# Fitting a minibinder to a cyclophilin-like domain

A surface that mixes aromatic and aliphatic side chains with polar and charged ones poses a chemical problem. A binder must cover the greasy parts while providing partners for the polar groups it takes away from water. Here a 92-residue minibinder faces such a site on a cyclophilin-like domain-containing protein from Enterococcus.

Target sequence: MRINMFIGDHPYPVLLNDSQAAKDFYRLLPLNVTLNEYNGTEKICHLSERLDVRDSPKGMTAESGQLNYYTPMGNLCLFYKAFPYSQGLVNLGSMEEVIPFEKYSENIFVSFRQMHE

Starting binder: MKEITIEIPTKNLEEAKKIVEKLKKILEELKKEGVIKKFGVFHPEDIEGLSEEEFNEKMKEHSELRKNPNAVIVGVMDDGTIVIDMNIKEED

Co-folded model of the target and the binder:
């Protein structure tokens, strides 16, 4: 499944995997949110609905460009740096383009949208 | 930074909640004795009803605990697994 994350008018393609969590996230779109800086490694926002992670591994090592979900807090997290293995971290997909997050301020407004023909 | 993680599997969120309440009592005693400096508990039921502003404050609390040596973070997974994390700062 392919989606766009818009920052202003500029689309950044995201390739979602076929996990149930990724499918649940896809069905929440369009999603207009402010991504907040967290820990110097990721941008986060709360999701109003919990994703089904039962078919996902219990944890993972995070890498730059991954769009992940952190189950204990129910938040979306977009990583721009590596982070050690974390239980409860679930991959939803990956950015297809490198985003120079150093160029953006602490918080950014984004729109996640399904990629329709 | 060095992370220490303990996993406690449980049957479900209800069983996890009961166990977490007992853990909170133990953690309060350890804090009072100076064995740990601070702790926080993050259960999905406590997060689900928060406003965006309340959620951001909770995430700020979580971030501060992760940076604090001798702090303990108790998280509960959707399947009822309790995860206890402690972060130890790396030596220079």
């Amino acid at each position: 499944m392919r989606i766009n994350m818009f920052i202003g008018d500029h689309p950044y393609p995201v390739l979602l995997n076929d996990s149930q969590a990724a499918k649940d996230f896809y069905r929440l779109l369009p999603l207009n949110v402010t991504l907040n800086e967290y820990n110097g490694t990721e941008k986060i926002c709360h999701l109003s609905e919990r994703l089904d992670v039962r078919d996902s591994p219990k944890g993972m090592t995070a890498e730059s460009g991954q769009l992940n979900y952190y189950t204990p807090m129910g938040n979306l997290c977009l990583f721009y740096k590596a982070f050690p293995y974390s239980q409860g971290l679930v991959n939803l997909g990956s950015m297809e383009e490198v985003i120079p997050f150093e160029k953006y301020s602490e918080n950014i407004f984004v729109s996640f949208r399904q990629m329709h023909e | 930074m060095k992370e220490i993680t303990i996993e406690i599997p449980t049957k479900n969120l209800e069983e996890a909640k009961k166990i977490v309440e007992k853990l909170k009592k133990i953690l309060e005693e350890l804090k009072k004795e100076g064995v740990i400096k601070k702790f926080g508990v993050f259960h999905p039921e406590d997060i689900e009803g928060l406003s965006e502003e309340e959620f951001n404050e909770k995430m700020k609390e979580h971030s501060e605990l992760r940076k604090n040596p001798n702090a303990v973070i108790v998280g509960v997974m959707d399947d009822g697994t309790i995860v206890i994390d402690m972060n130890i700062k790396e030596e220079d």

All structures and binding outcomes here are computed, not measured. Each step alters the best design so far and is compared with it. The starting binder has no reliably predicted position on the target.

## Step 1: F55Q

The F55Q variant is predicted to bind worse and is dropped. An aromatic ring in the binder's helix 3 becomes a flexible amide. Neither version docks convincingly, so contacts cannot explain the loss.

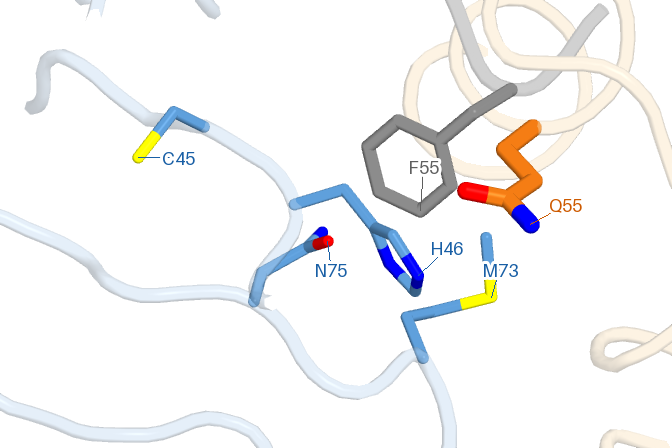
F55Q near target C45, H46, M73 and N75, with the old side chain gray, the new one orange and target residues blue. Only one of the repeated predictions is pictured each time, with dashes for its possible hydrogen bonds; some don't hold up in repeat predictions, and the text doesn't count them.

## Step 2: P44Q

P44Q leaves the binder about equally good in the prediction and is not kept. Glutamine frees the backbone of helix 2 and adds hydrogen-bonding groups, but the binding mode remains uncertain.

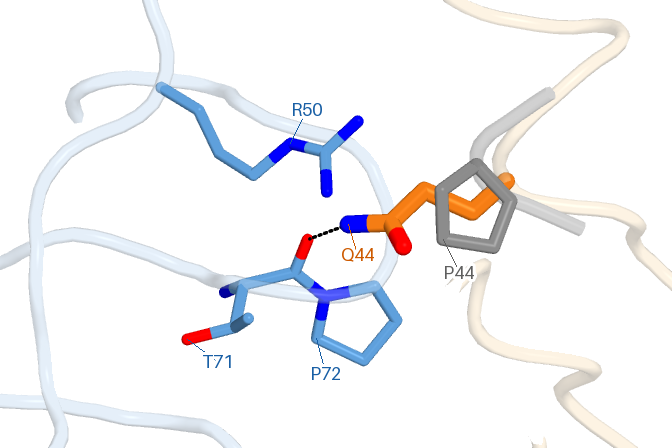
P44Q near target R50, T71 and P72.

## Step 3: R66S

R66S is expected to leave the complex essentially unchanged and is set aside. Helix 3 loses a long, positive side chain, but without a settled docking position this says little about arginine's role.

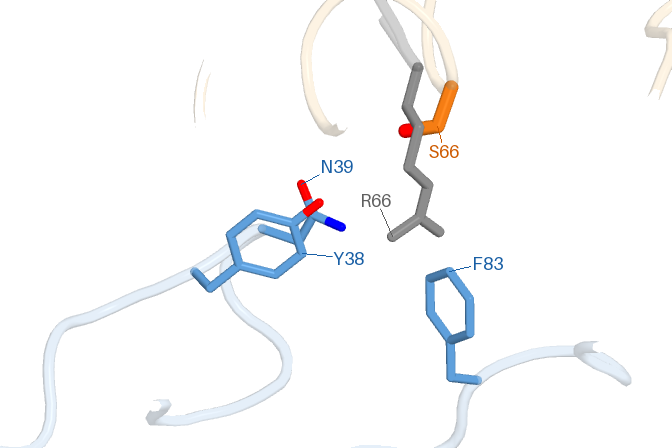
R66S near target Y38, N39 and F83.

## Step 4: F55L/K58V/R66F

Against the starting design, F55L/K58V/R66F comes out worse in predicted binding and is rejected. Helix 3 loses positive charge and becomes greasier, yet still finds no clear seat. No single substitution can be blamed.

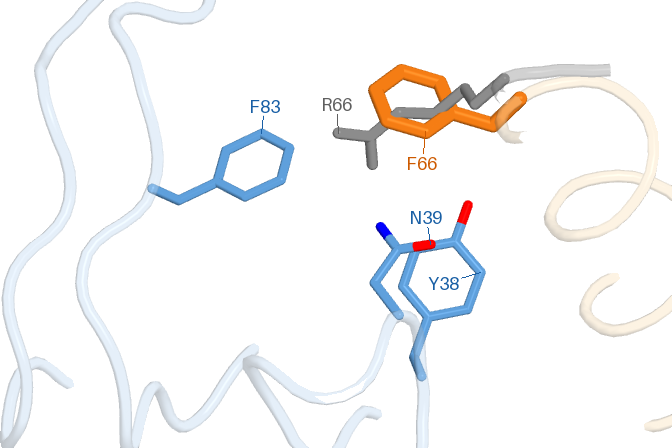
R66F near target Y38, N39 and F83.

## Step 5: F55E

The F55E variant is modelled as a poorer binder and is dropped. Again there are no trustworthy contacts. Since glutamine also fails here, losing the ring may matter more than adding negative charge.

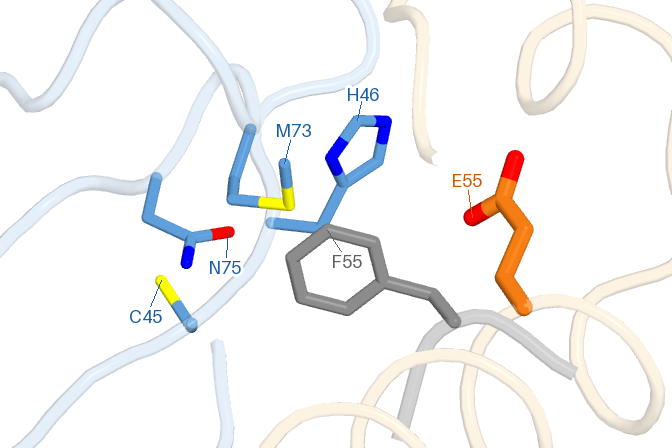
F55E near target C45, H46, M73 and N75.

## Step 6: F55Y

F55Y gives a stronger predicted binder and becomes the best design so far. A defined complex now appears, with binder Y55 resting against target H46 and M73 and hydrogen bonding to the M73 backbone. Tyrosine keeps the ring that glutamine, glutamate and leucine lack, and its hydroxyl plausibly provides an anchor that phenylalanine cannot.

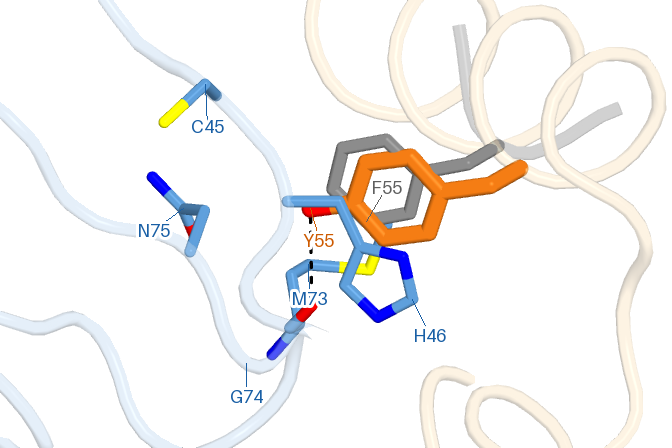
F55Y near target C45, H46, M73, G74 and N75.

## Step 7: P44Q/I47V/G75H

P44Q/I47V/G75H is expected to strengthen the complex greatly, and all three substitutions are carried forward. In helix 2, Q44 keeps proline's contact with target R50 and adds a hydrogen bond to the target's T71 backbone. V47 touches target H46 and M73, where isoleucine met only M73. In strand 3, H75 lies against target Y70 and P72, apparently filling space that glycine left empty.

Elsewhere, binder E7 forms a salt bridge with target K58, binder N56 hydrogen bonds to target N36, and binder H62 meets target Y38. Binder M59 and V83 lose touch with target N75 and Q87, respectively. The credit belongs to the set, since P44Q was tried alone only before the binder had a defined position.

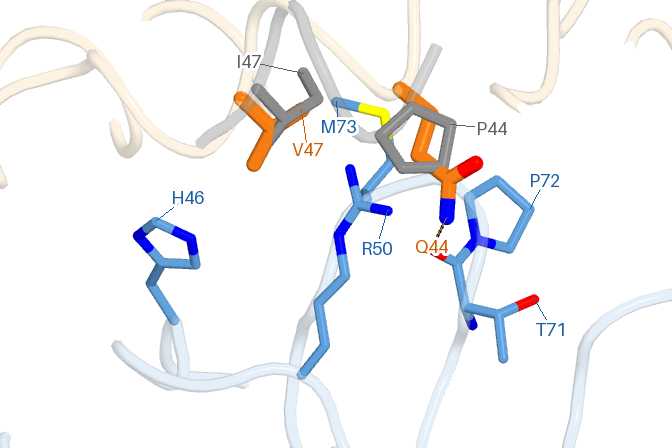
I47V and P44Q near target H46, R50, T71, P72 and M73.

## Step 8: H62I

Compared with the best design so far, H62I is computed to bind far worse and is discarded. In helix 3, histidine touches target Y38 and M73 and hydrogen bonds to Y38, whereas isoleucine retains only the M73 contact. Binder F42 and K58 also lose M73, and binder N56 loses its bond to target N36. New hydrogen bonds to target Y38, N39 and Y70 do not compensate, which suggests that a flat, polar ring suits this spot better than a branched hydrocarbon.

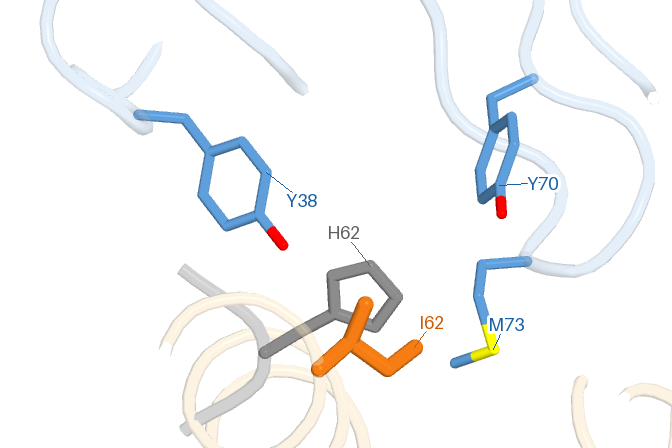
H62I near target Y38, Y70 and M73.

## Step 9: E3V

The E3V variant is a keeper, with better predicted binding. Both residues at this strand 1 position touch target F83, but valine offers the ring a nonpolar neighbor in place of a charged one and favors strand geometry, either of which may help. Binder M1 also reaches F83, while binder R66 gives up a hydrogen bond to target Y38.

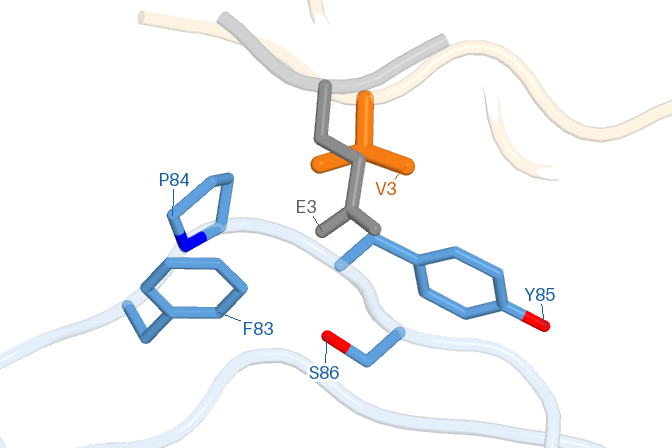
E3V near target F83, P84, Y85 and S86.

## Step 10: F42L/V47A/D78S

F42L/V47A/D78S leaves a much weaker predicted binder and is rejected. In strand 2, L42 loses phenylalanine's contact with target M73. A47 keeps M73 but no longer reaches target H46, and loop residue S78 makes a hydrogen bond to target R50 where aspartate made a salt bridge.

Binder K58 and H62 also leave M73, and V3 leaves target F83, although new contacts form with target Y70 and N75. Thinner coverage of the methionine and the lost charge pair are both plausible causes, but cannot be separated.

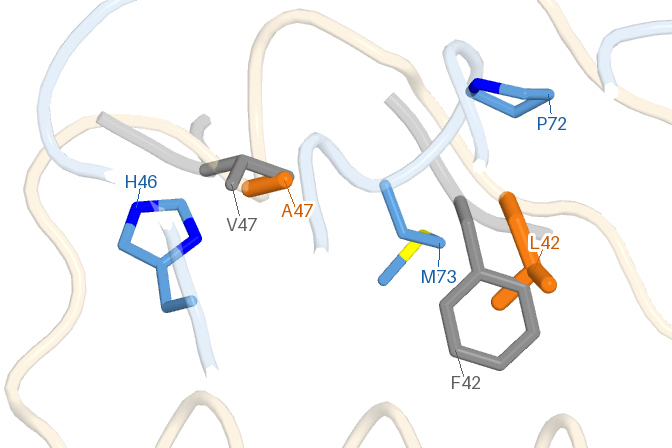
V47A and F42L near target H46, P72 and M73.

## Step 11: R66K

R66K is expected to weaken the complex and is not kept. Like arginine, lysine lies against target Y38, N39 and F83, but it lacks the hydrogen bond to target Y70. Binder V3 also loses F83. Charge alone seems insufficient, and the reach and hydrogen-bond donors of arginine's guanidinium group probably matter.

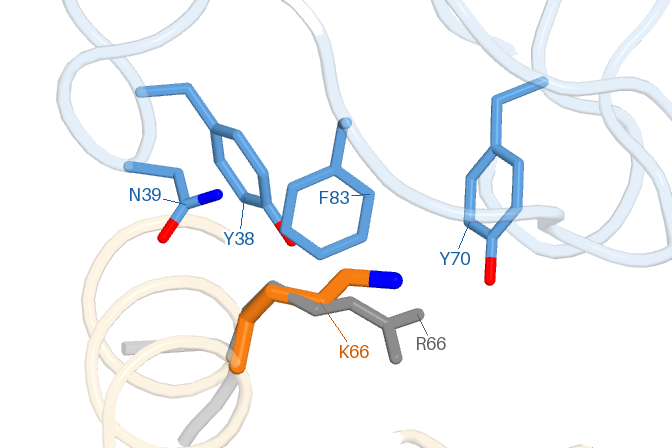
R66K near target Y38, N39, Y70 and F83.

## Step 12: E45R

Relative to the best design so far, E45R has about the same predicted binding, so glutamate stays. Either side chain only grazes target R50 from helix 2, which may be why reversing the charge matters so little. Binder E7 and M77 gain contacts with target Q87 and T71, respectively, while V47 loses target H46.

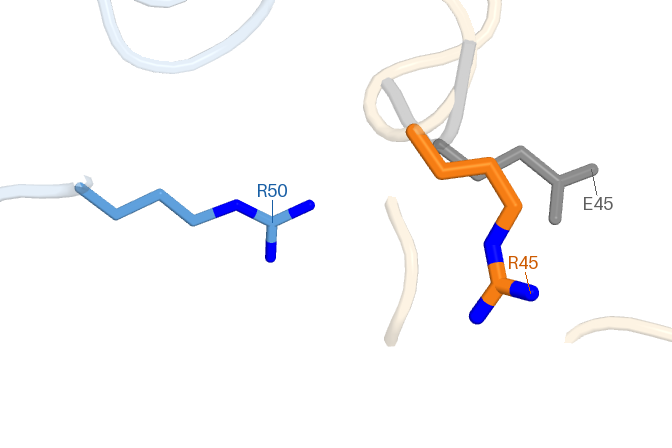
E45R near target R50.

## Step 13: T5R/R66K/H75F

The T5R/R66K/H75F variant is predicted to bind far worse and is dropped. Beforehand, T5 in strand 1 touches target Q87, R66 bonds to target Y70, and H75 covers target Y70 and P72. Afterward, the binder cannot be placed reliably. R66K is unfavorable alone, but the larger loss suggests that one or both of the other substitutions contribute.

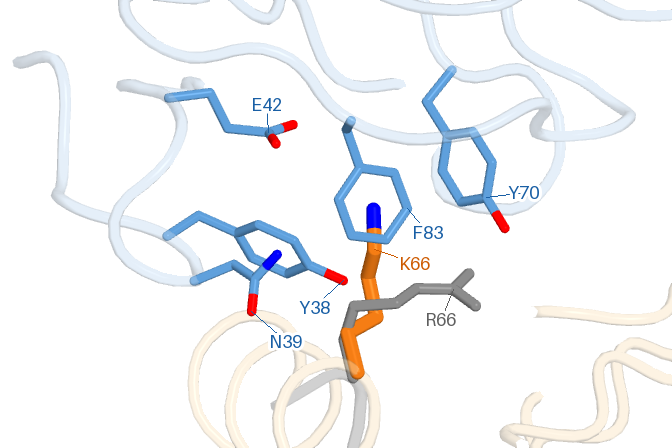
R66K near target Y38, N39, E42, Y70 and F83, with the variant laid onto the earlier design's pose.

## Step 14: R66L

R66L makes the binder much weaker in the prediction and is discarded. Leucine still touches target Y38, N39 and F83, but offers neither a charge nor a hydrogen bond to target Y70. Binder V3 loses F83, H62 loses its packing against Y38, and S63 loses its bond to the N39 backbone. New contacts from binder H75 to target Y70 and binder M77 to target T71 do not make up for this.

The order of arginine, lysine, then leucine suggests that length and polarity both count once the binder is seated. R66S was presumably tolerated because that arrangement had not yet formed.

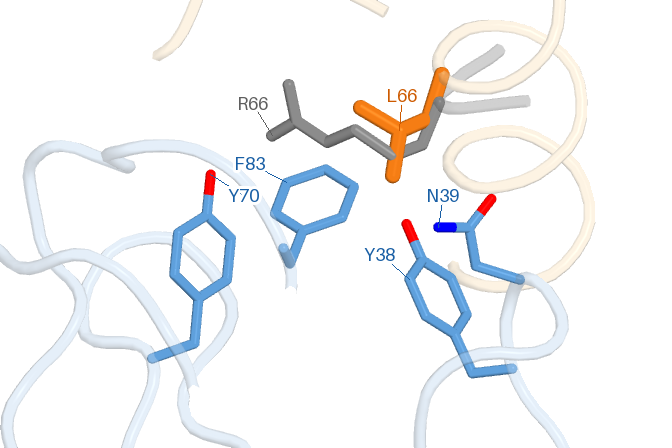
R66L near target Y38, N39, Y70 and F83.

## Step 15: M77N

M77N is expected to loosen the complex and is rejected. Methionine in strand 3 rests against target P72, which the shorter, polar asparagine hardly reaches. Binder M1 and V3 both lose target F83, although binder E7 and V83 gain target Q87. The proline ring appears to prefer a long, nonpolar partner.

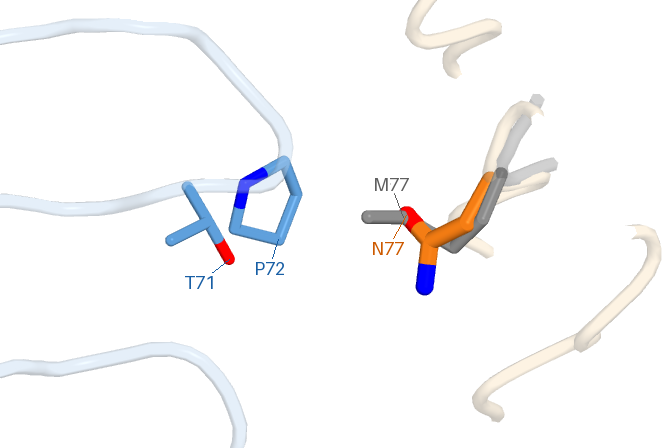
M77N near target T71 and P72.

## Step 16: F42L/Q44F/R66Q

Against the best design so far, F42L/Q44F/R66Q is computed to bind far worse and is dropped. It replaces the binder's partners for target M73, R50 and Y70, and no dependable binding mode remains. Other changes at position 66 make R66Q a suspect, but no substitution is isolated here.

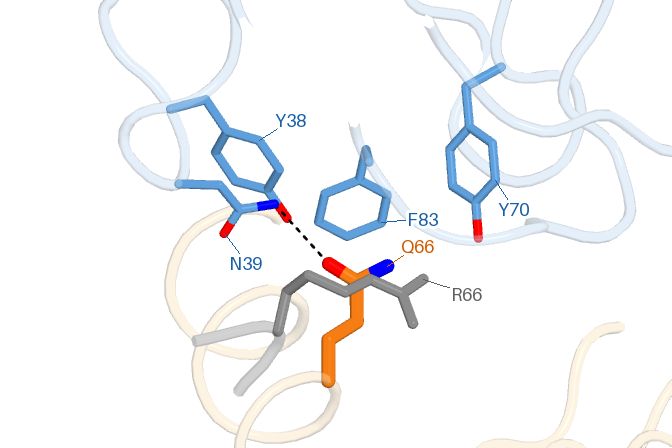
R66Q near target Y38, N39, Y70 and F83.

## The resulting design

The best design overall is E3V/P44Q/I47V/F55Y/G75H, reached in step 9. It has a confidently modelled interface and is predicted to bind far better than the start.

Final binder: MKVITIEIPTKNLEEAKKIVEKLKKILEELKKEGVIKKFGVFHQEDVEGLSEEEYNEKMKEHSELRKNPNAVIVHVMDDGTIVIDMNIKEED

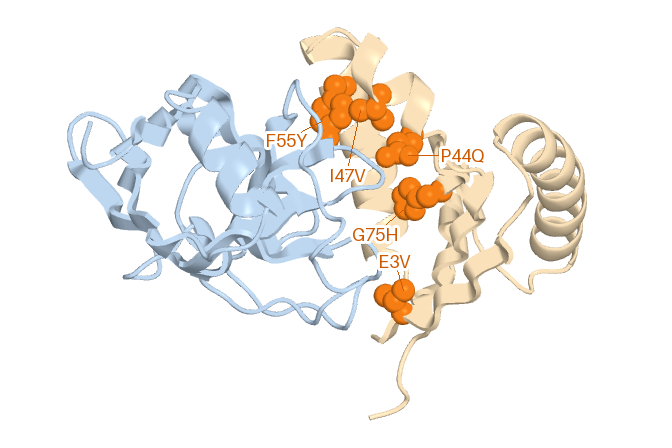
The whole final complex, with the target pale blue, the binder pale orange and side chains that differ from the start as orange spheres.

## What this target wants

The predictions favor surrounding target M73 with binder F42, V47, K58, M59 and H62, while tyrosine at 55 touches target H46 and bonds to the M73 backbone. Around target Y38 and Y70, they favor side chains that both pack and hydrogen bond, namely histidine at 62 and arginine at 66.

Nonpolar partners are preferred for target F83 and P72, supplied by valine at 3 and methionine at 77. Q44, V47 and H75 are supported as a group. Binder E48 and D78 pair with target R50, and binder E7 with target K58, though none of these salt bridges is tested alone.

The predictions argue against removing the ring at 55, placing aliphatic residues at 62 or 66, substituting lysine at 66, or putting a short polar residue at 77. Shrinking positions 42, 47 and 78 together is also disfavored, whereas peripheral position 45 tolerates either charge.